Researcher: What surface of the target, a Bacteroidota arsenite S-adenosylmethyltransferase, does this antibody Fv cover?

The target sequence is: MIFKALRSNMDVDDSVFDDIYPSKIKQLAERHWTPVHVAKMAAEYLVESPMDKVLDIGAGAGKFCLVGASCTQGMFYGVEQRESLVELSNGLAEKHQVHNVAFIHGNIDEICFSYYDAFYFGIWS

The starting Fv is: VH: QVQLQESGPGLVKPSQTLSLTCSFSGFSISTYNSGSGWIRQPSGKGLEWLAHIGYAGYKYYNPSLKSRLTISKDTSKNQVSLKITSVTAADTAVYFCAHVQKGIHPEYYWGQGTLVTVSS VL: DIQMTQSTSSLSASVGDRVTITCRASQSIGNYLNWYQQKPGKAVKLLIYYANNLQSGVPSRFSGSGSGTDYTLTISSLQQEDFATYFCQQFNYDTATFGQGTKLEIK

Modeller: The heavy chain lies along the helix bearing target E87, N90 and E94. The light chain covers the loop holding target H99 and N100, plus nearby R7, M51 and Q73. Numbering is sequential along each chain. All structures and outcomes here are computed, and none has been measured.

Researcher: The first trial makes heavy-chain Y58→R and light-chain Y32→H. What do those tyrosines touch?

Modeller: The first lies against target E94 and K95; the second hydrogen-bonds to target R7, N100 and the H99 backbone. The pair is predicted to be very damaging, so the starting design remains the template, the best design so far. No reliable pose emerges to show why.

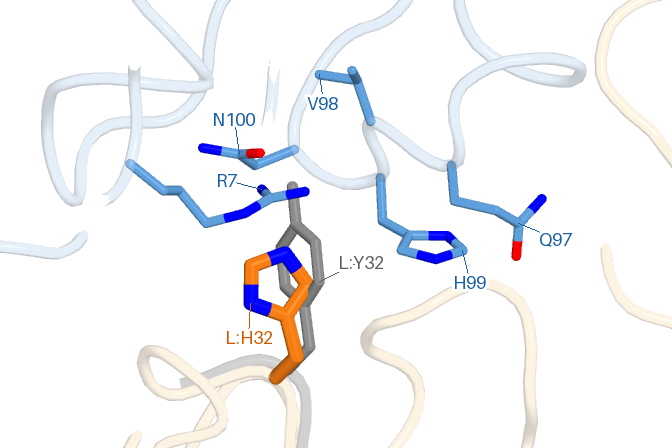
Light-chain Y32→H is overlaid on the earlier pose near target R7, H99 and N100, with the old side chain gray, the new orange and the target blue. Only one of the repeated predictions is pictured each time, with dashes for its possible hydrogen bonds; the text follows the consensus of the predictions, so the two can differ.

Researcher: What about heavy-chain G35→F with light-chain Y32→F?

Modeller: The glycine has no stable contact, while the tyrosine makes those same hydrogen bonds. This is a predicted gain and becomes the template. Heavy-chain F35 reaches target E94 and Q97, and light-chain F32 stays against target H99 and N100 without hydrogen bonding. Filling empty space may outweigh the lost bonds.

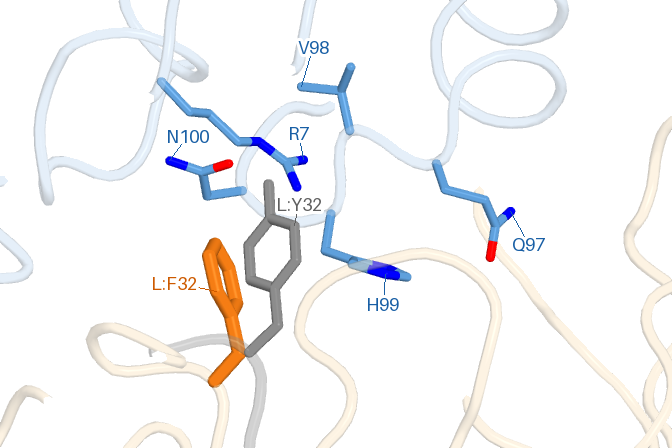
Light-chain Y32→F is shown with target R7, H99 and N100.

Researcher: Next come heavy-chain N33→L and light-chain Y50→I.

Modeller: The asparagine hydrogen-bonds to target N90 and touches A102. The tyrosine covers target M51 and M75 and bonds to the H99 backbone. The calculation strongly disfavors the pair and finds no dependable pose. Neither new side chain can hydrogen-bond, which may contribute.

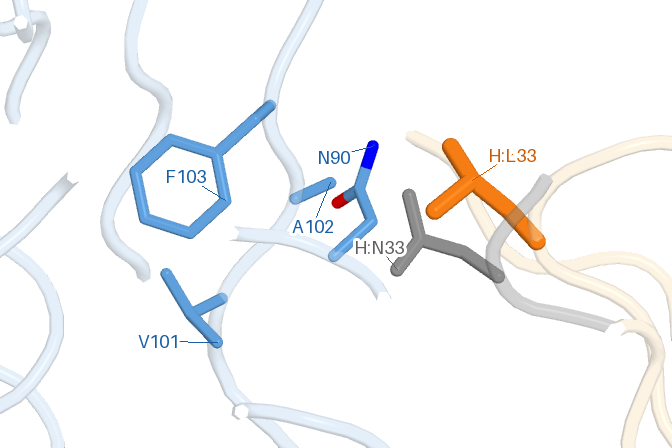
Heavy-chain N33→L appears beside target N90 and A102.

Researcher: How do heavy-chain A56→L and light-chain N31→F and N53→F fare?

Modeller: The alanine's backbone bonds to target E94, light-chain N31 bonds to target Q73, and light-chain N53 grazes target M51. The variant is a poorer predicted binder. All three larger side chains find target surface, but heavy-chain N33 loses target N90 and A102, so the bulk may shift the fit elsewhere.

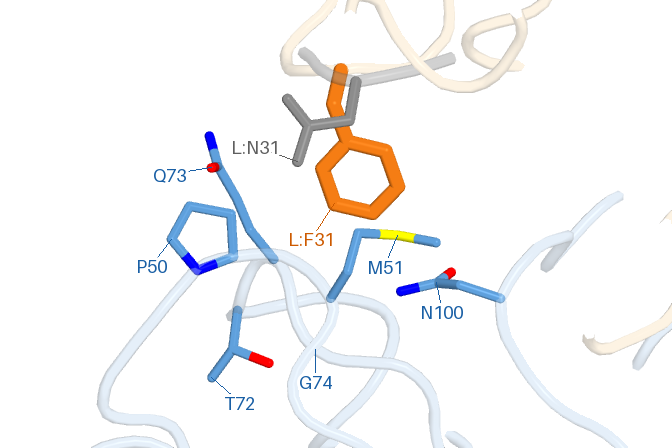
Light-chain N31→F is drawn with target M51, Q73 and N100.

Researcher: And heavy-chain S34→G and Y58→S with light-chain F32→R?

Modeller: The serine skims target E94, the tyrosine contacts E94 and K95, and the phenylalanine meets H99 and N100. The predicted loss is large, with no trustworthy pose. Removing an interface ring from each chain is a plausible cause.

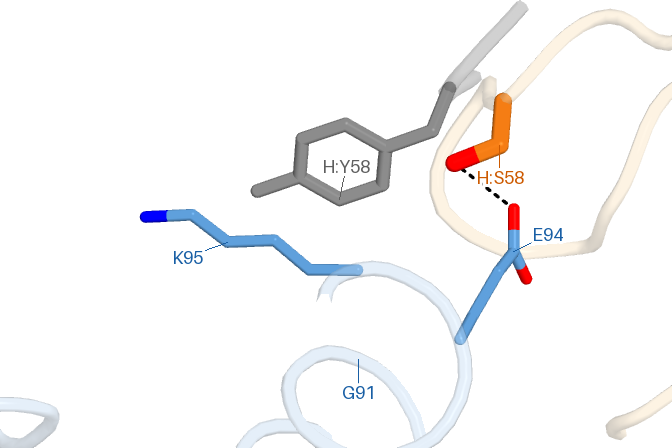
Heavy-chain Y58→S is shown near target E94 and K95.

Researcher: What happens with heavy-chain G54→K and light-chain F91→P?

Modeller: The glycine hardly reaches target E94. The phenylalanine rests on target H99 and bonds to it through its own backbone. These changes are predicted to be severely damaging, leaving the pose uncertain. Lysine may crowd the helix, and proline may distort the loop facing target H99.

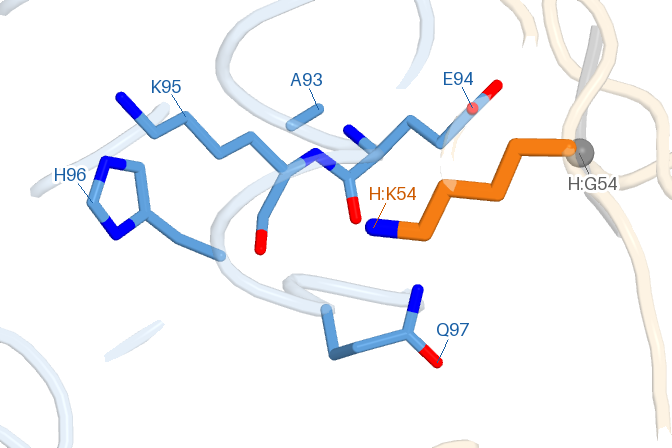
Heavy-chain G54→K is overlaid on the earlier pose near target E94 and Q97.

Researcher: Then heavy-chain S34→K and Y55→Q, with light-chain F32→N?

Modeller: The serine brushes target E94, the tyrosine touches N90 and makes a backbone bond to E94, and the phenylalanine covers H99 and N100. This is a much poorer predicted binder, without a reliable pose. Flexible polar side chains may substitute badly for the rings.

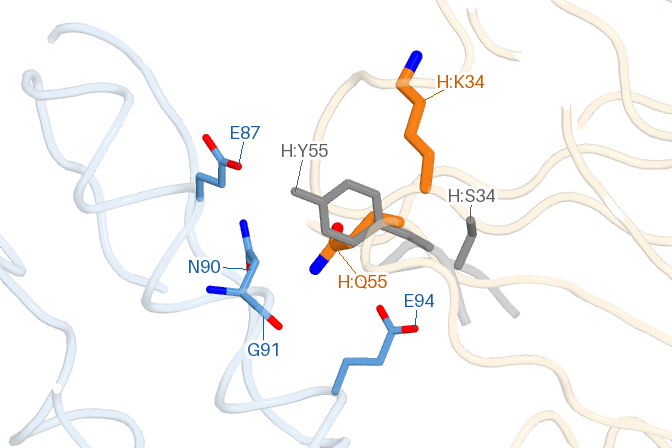
Heavy-chain Y55→Q and S34→K appear with target E87, N90 and E94.

Researcher: What of heavy-chain Y60→F and light-chain N31→Q?

Modeller: The tyrosine bonds to the backbone of target E94 and K95 and leans on Q97; the asparagine bonds to target Q73. The calculation favors this pair, making it the template. Heavy-chain F60 keeps target Q97, which gains a bond from heavy-chain H52. Light-chain Q31 lies against target Q73 and bonds to its backbone. Glutamine's reach may help, and the tyrosine hydroxyl may not repay the cost of shedding water.

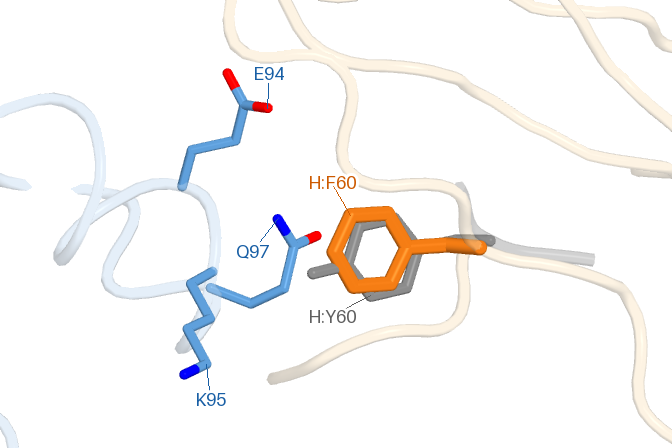
Heavy-chain Y60→F is drawn beside target E94, K95 and Q97.

Researcher: Next are heavy-chain A56→G and light-chain F91→V.

Modeller: Their backbones bond to target E94 and H99 respectively, and the phenylalanine also presses against H99. A large predicted loss follows, with no dependable pose. Glycine may loosen its loop, while valine offers less surface than a ring.

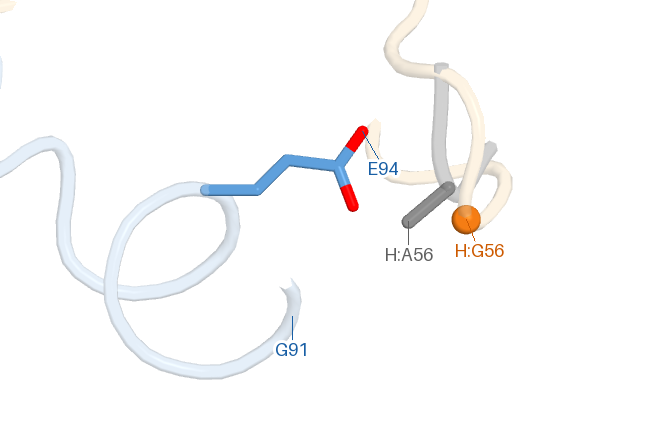
Heavy-chain A56→G is shown with target G91 and E94.

Researcher: How about heavy-chain P106→D with light-chain N53→T and N92→Y?

Modeller: The proline has no lasting contact, light-chain N53 touches target M51, and light-chain N92 bonds to target R7 through backbone and side chain. The combination is predicted to be advantageous and becomes the template. Light-chain Y92 keeps the backbone bond and lies against target R7, plausibly because aromatic rings suit arginine's flat, charged end. The threonine only grazes target M51 and the aspartate makes no steady contact, though either could still contribute.

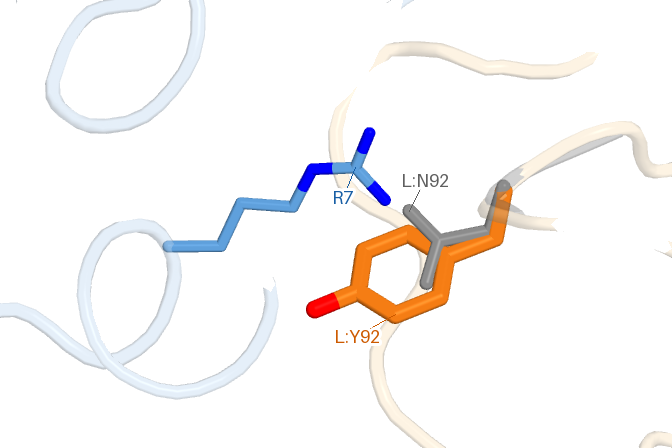
Light-chain N92→Y appears beside target R7.

Researcher: And heavy-chain N33→I and G57→S with light-chain D94→Y?

Modeller: The asparagine touches target A102, the glycine's backbone bonds to E94, and the aspartate skims Q97. The result is a predicted loss. Isoleucine adds target N90, serine keeps the backbone bond, and tyrosine reaches target H96 and Q97. However, heavy-chain Y55 loses its bond to target E87 and light-chain Y50 leaves target N100, possibly outweighing the additions.

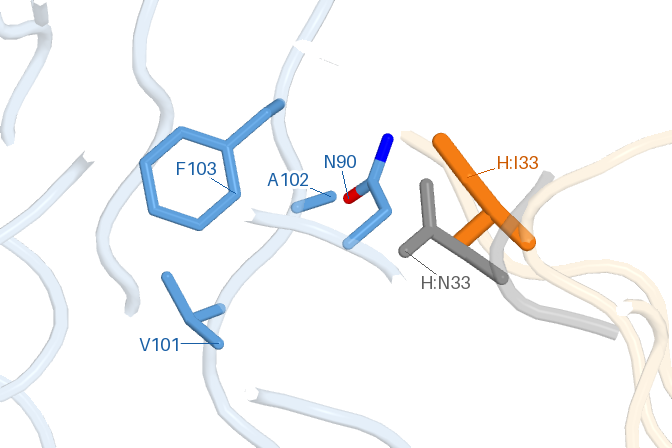
Heavy-chain N33→I is drawn with target N90 and A102.

Researcher: What do heavy-chain A56→S and light-chain Y50→A do?

Modeller: The alanine's backbone bonds to target E94. The tyrosine spans target M51, M75 and N100 and bonds to the H99 backbone. The pair is strongly disfavored by the calculation. Serine adds a bond to target E94, but light-chain A50 retains only target M51, and heavy-chain K102 loses its bond to target H99. Weaker support around that loop is the likely cost.

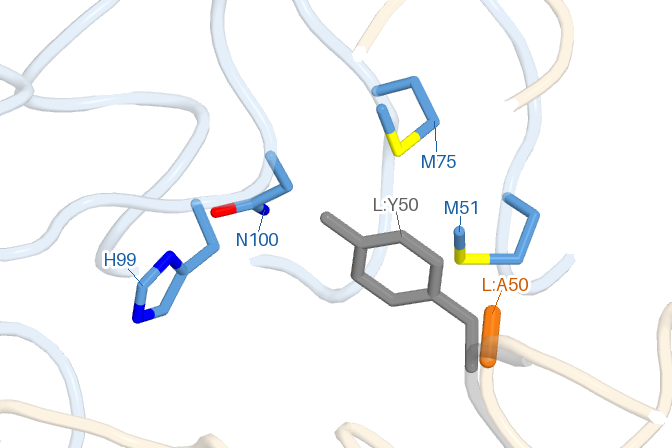
Light-chain Y50→A is shown among target M51, M75, H99 and N100.

Researcher: Now take heavy-chain F35→S and F60→Y with light-chain T53→N.

Modeller: Both phenylalanines contact target Q97, the first also meets E94, and the threonine brushes M51. This variant is a poorer predicted binder. Tyrosine regains its bonds to the helix backbone and asparagine rests on target M51, but serine has no stable contact. The space it leaves may matter more.

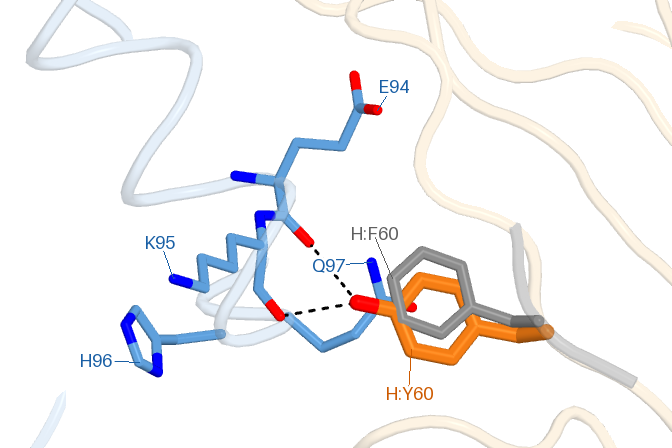
Heavy-chain F60→Y appears with target E94, K95, H96 and Q97.

Researcher: What if heavy-chain F60→Y accompanies light-chain Y92→N?

Modeller: The existing rings lie on target Q97 and R7 respectively. The calculation disfavors the exchange. The helix bonds return, but asparagine keeps only its backbone bond to target R7, and heavy-chain F35 loses target Q97. Those lost contacts may explain it.

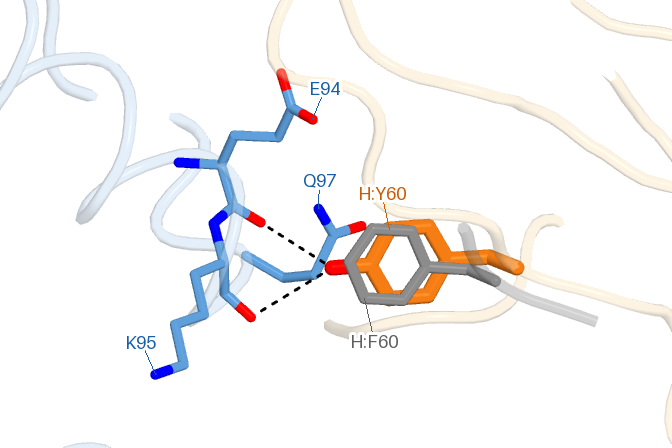
Heavy-chain F60→Y is drawn near target E94, K95 and Q97.

Researcher: And heavy-chain F60→Y with heavy-chain I104→V?

Modeller: The phenylalanine touches target Q97, while the isoleucine nestles among target K53, Y77, Y115 and Y116. The changes are predicted to be damaging. Tyrosine again bonds to the helix, and the shorter valine misses target K53. Restoring the hydroxyl has now accompanied three predicted losses, which suggests a preference for phenylalanine, although none isolates it.

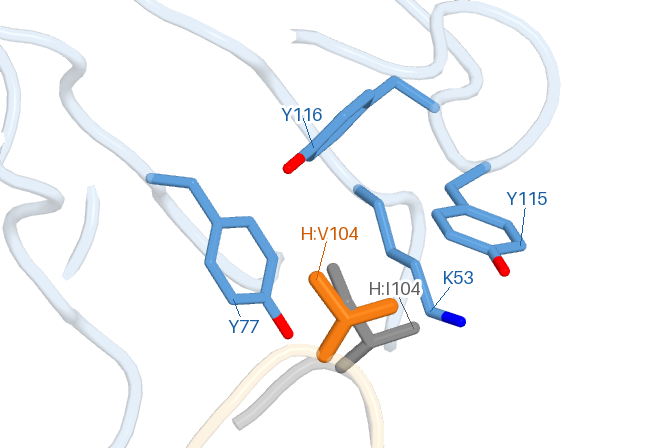
Heavy-chain I104→V is shown among target K53, Y77, Y115 and Y116.

Researcher: How do heavy-chain A56→Y and Y58→N fare with light-chain F91→H?

Modeller: Both heavy-chain backbones bond to target E94, the tyrosine lies along E94 and K95, and the phenylalanine holds H99. The predicted loss is large. Both heavy-chain replacements add hydrogen bonds, but histidine keeps only the backbone bond to target H99, and heavy-chain Y32 leaves target V86 and N90. Extra bonds apparently cannot replace that close fit.

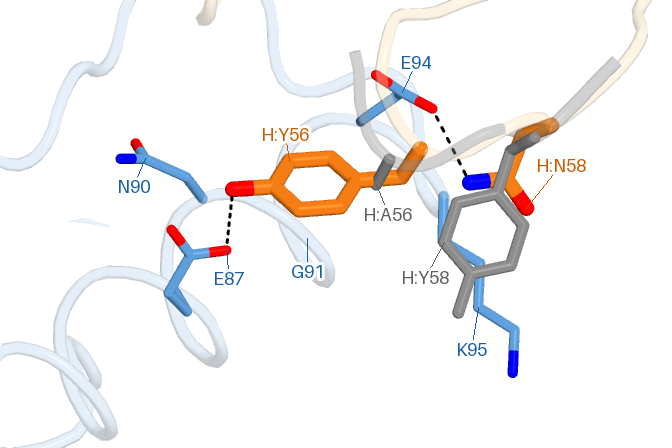
Heavy-chain A56→Y and Y58→N appear with target E87, N90, E94 and K95.

Researcher: What about light-chain Y50→N and D94→G?

Modeller: The tyrosine bridges target M51, M75, H99 and N100; the aspartate grazes Q97. This is a far poorer predicted binder. Glycine still skims target Q97, while asparagine reaches only M51. As with isoleucine and alanine here, losing the tyrosine's broad reach is a likely cause.

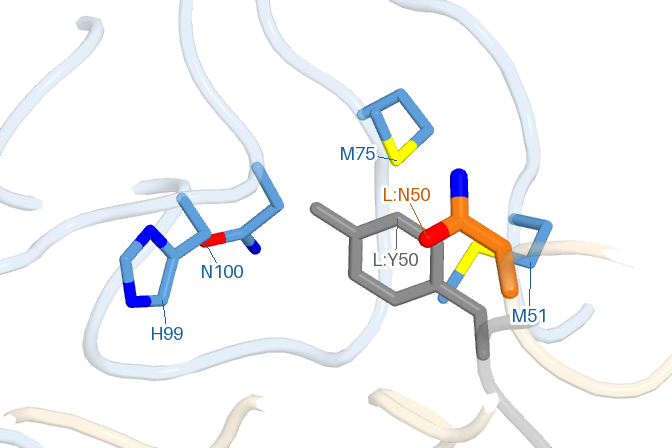
Light-chain Y50→N is drawn with target M51, M75, H99 and N100.

Researcher: Which design comes out best overall?

Modeller: The template from the tenth trial, a far better predicted binder than the start. It carries heavy-chain G35→F, Y60→F and P106→D, and light-chain N31→Q, Y32→F, N53→T and N92→Y.

Its sequence is: VH: QVQLQESGPGLVKPSQTLSLTCSFSGFSISTYNSFSGWIRQPSGKGLEWLAHIGYAGYKFYNPSLKSRLTISKDTSKNQVSLKITSVTAADTAVYFCAHVQKGIHDEYYWGQGTLVTVSS VL: DIQMTQSTSSLSASVGDRVTITCRASQSIGQFLNWYQQKPGKAVKLLIYYANTLQSGVPSRFSGSGSGTDYTLTISSLQQEDFATYFCQQFYYDTATFGQGTKLEIK

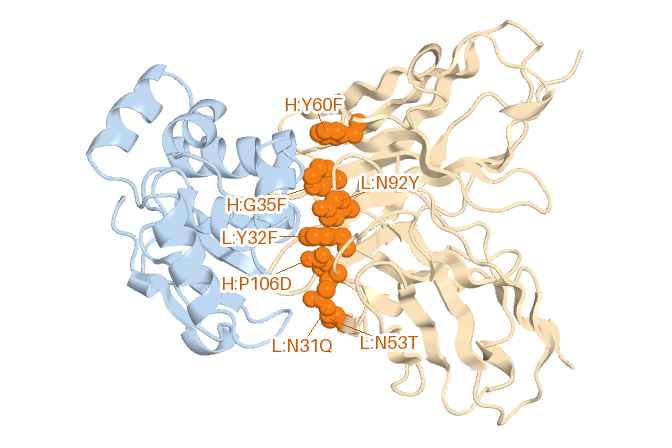
The whole final complex shows the target in pale blue, the binder in pale orange and the side chains that differ from the start as orange spheres.

Researcher: So what does this target want from a binder?

Modeller: Changes always come in groups here, so individual preferences are inferences. Along the helix, the predictions favor backbone hydrogen bonds from heavy-chain residues 55 to 58 to target E94, with tyrosines at both ends of that stretch. They also favor nonpolar rings at heavy-chain 35 and 60 against target Q97, and the full length of heavy-chain I104 among the target's tyrosines.

Around target H99 and N100, they favor the aromatic cluster of light-chain F32, Y50 and F91, flanked by light-chain Y92 on target R7 and light-chain Q31 on target Q73. They disfavor replacing that cluster with small, aliphatic or more polar side chains, and adding bulk or hydrogen bonds at the expense of existing contacts.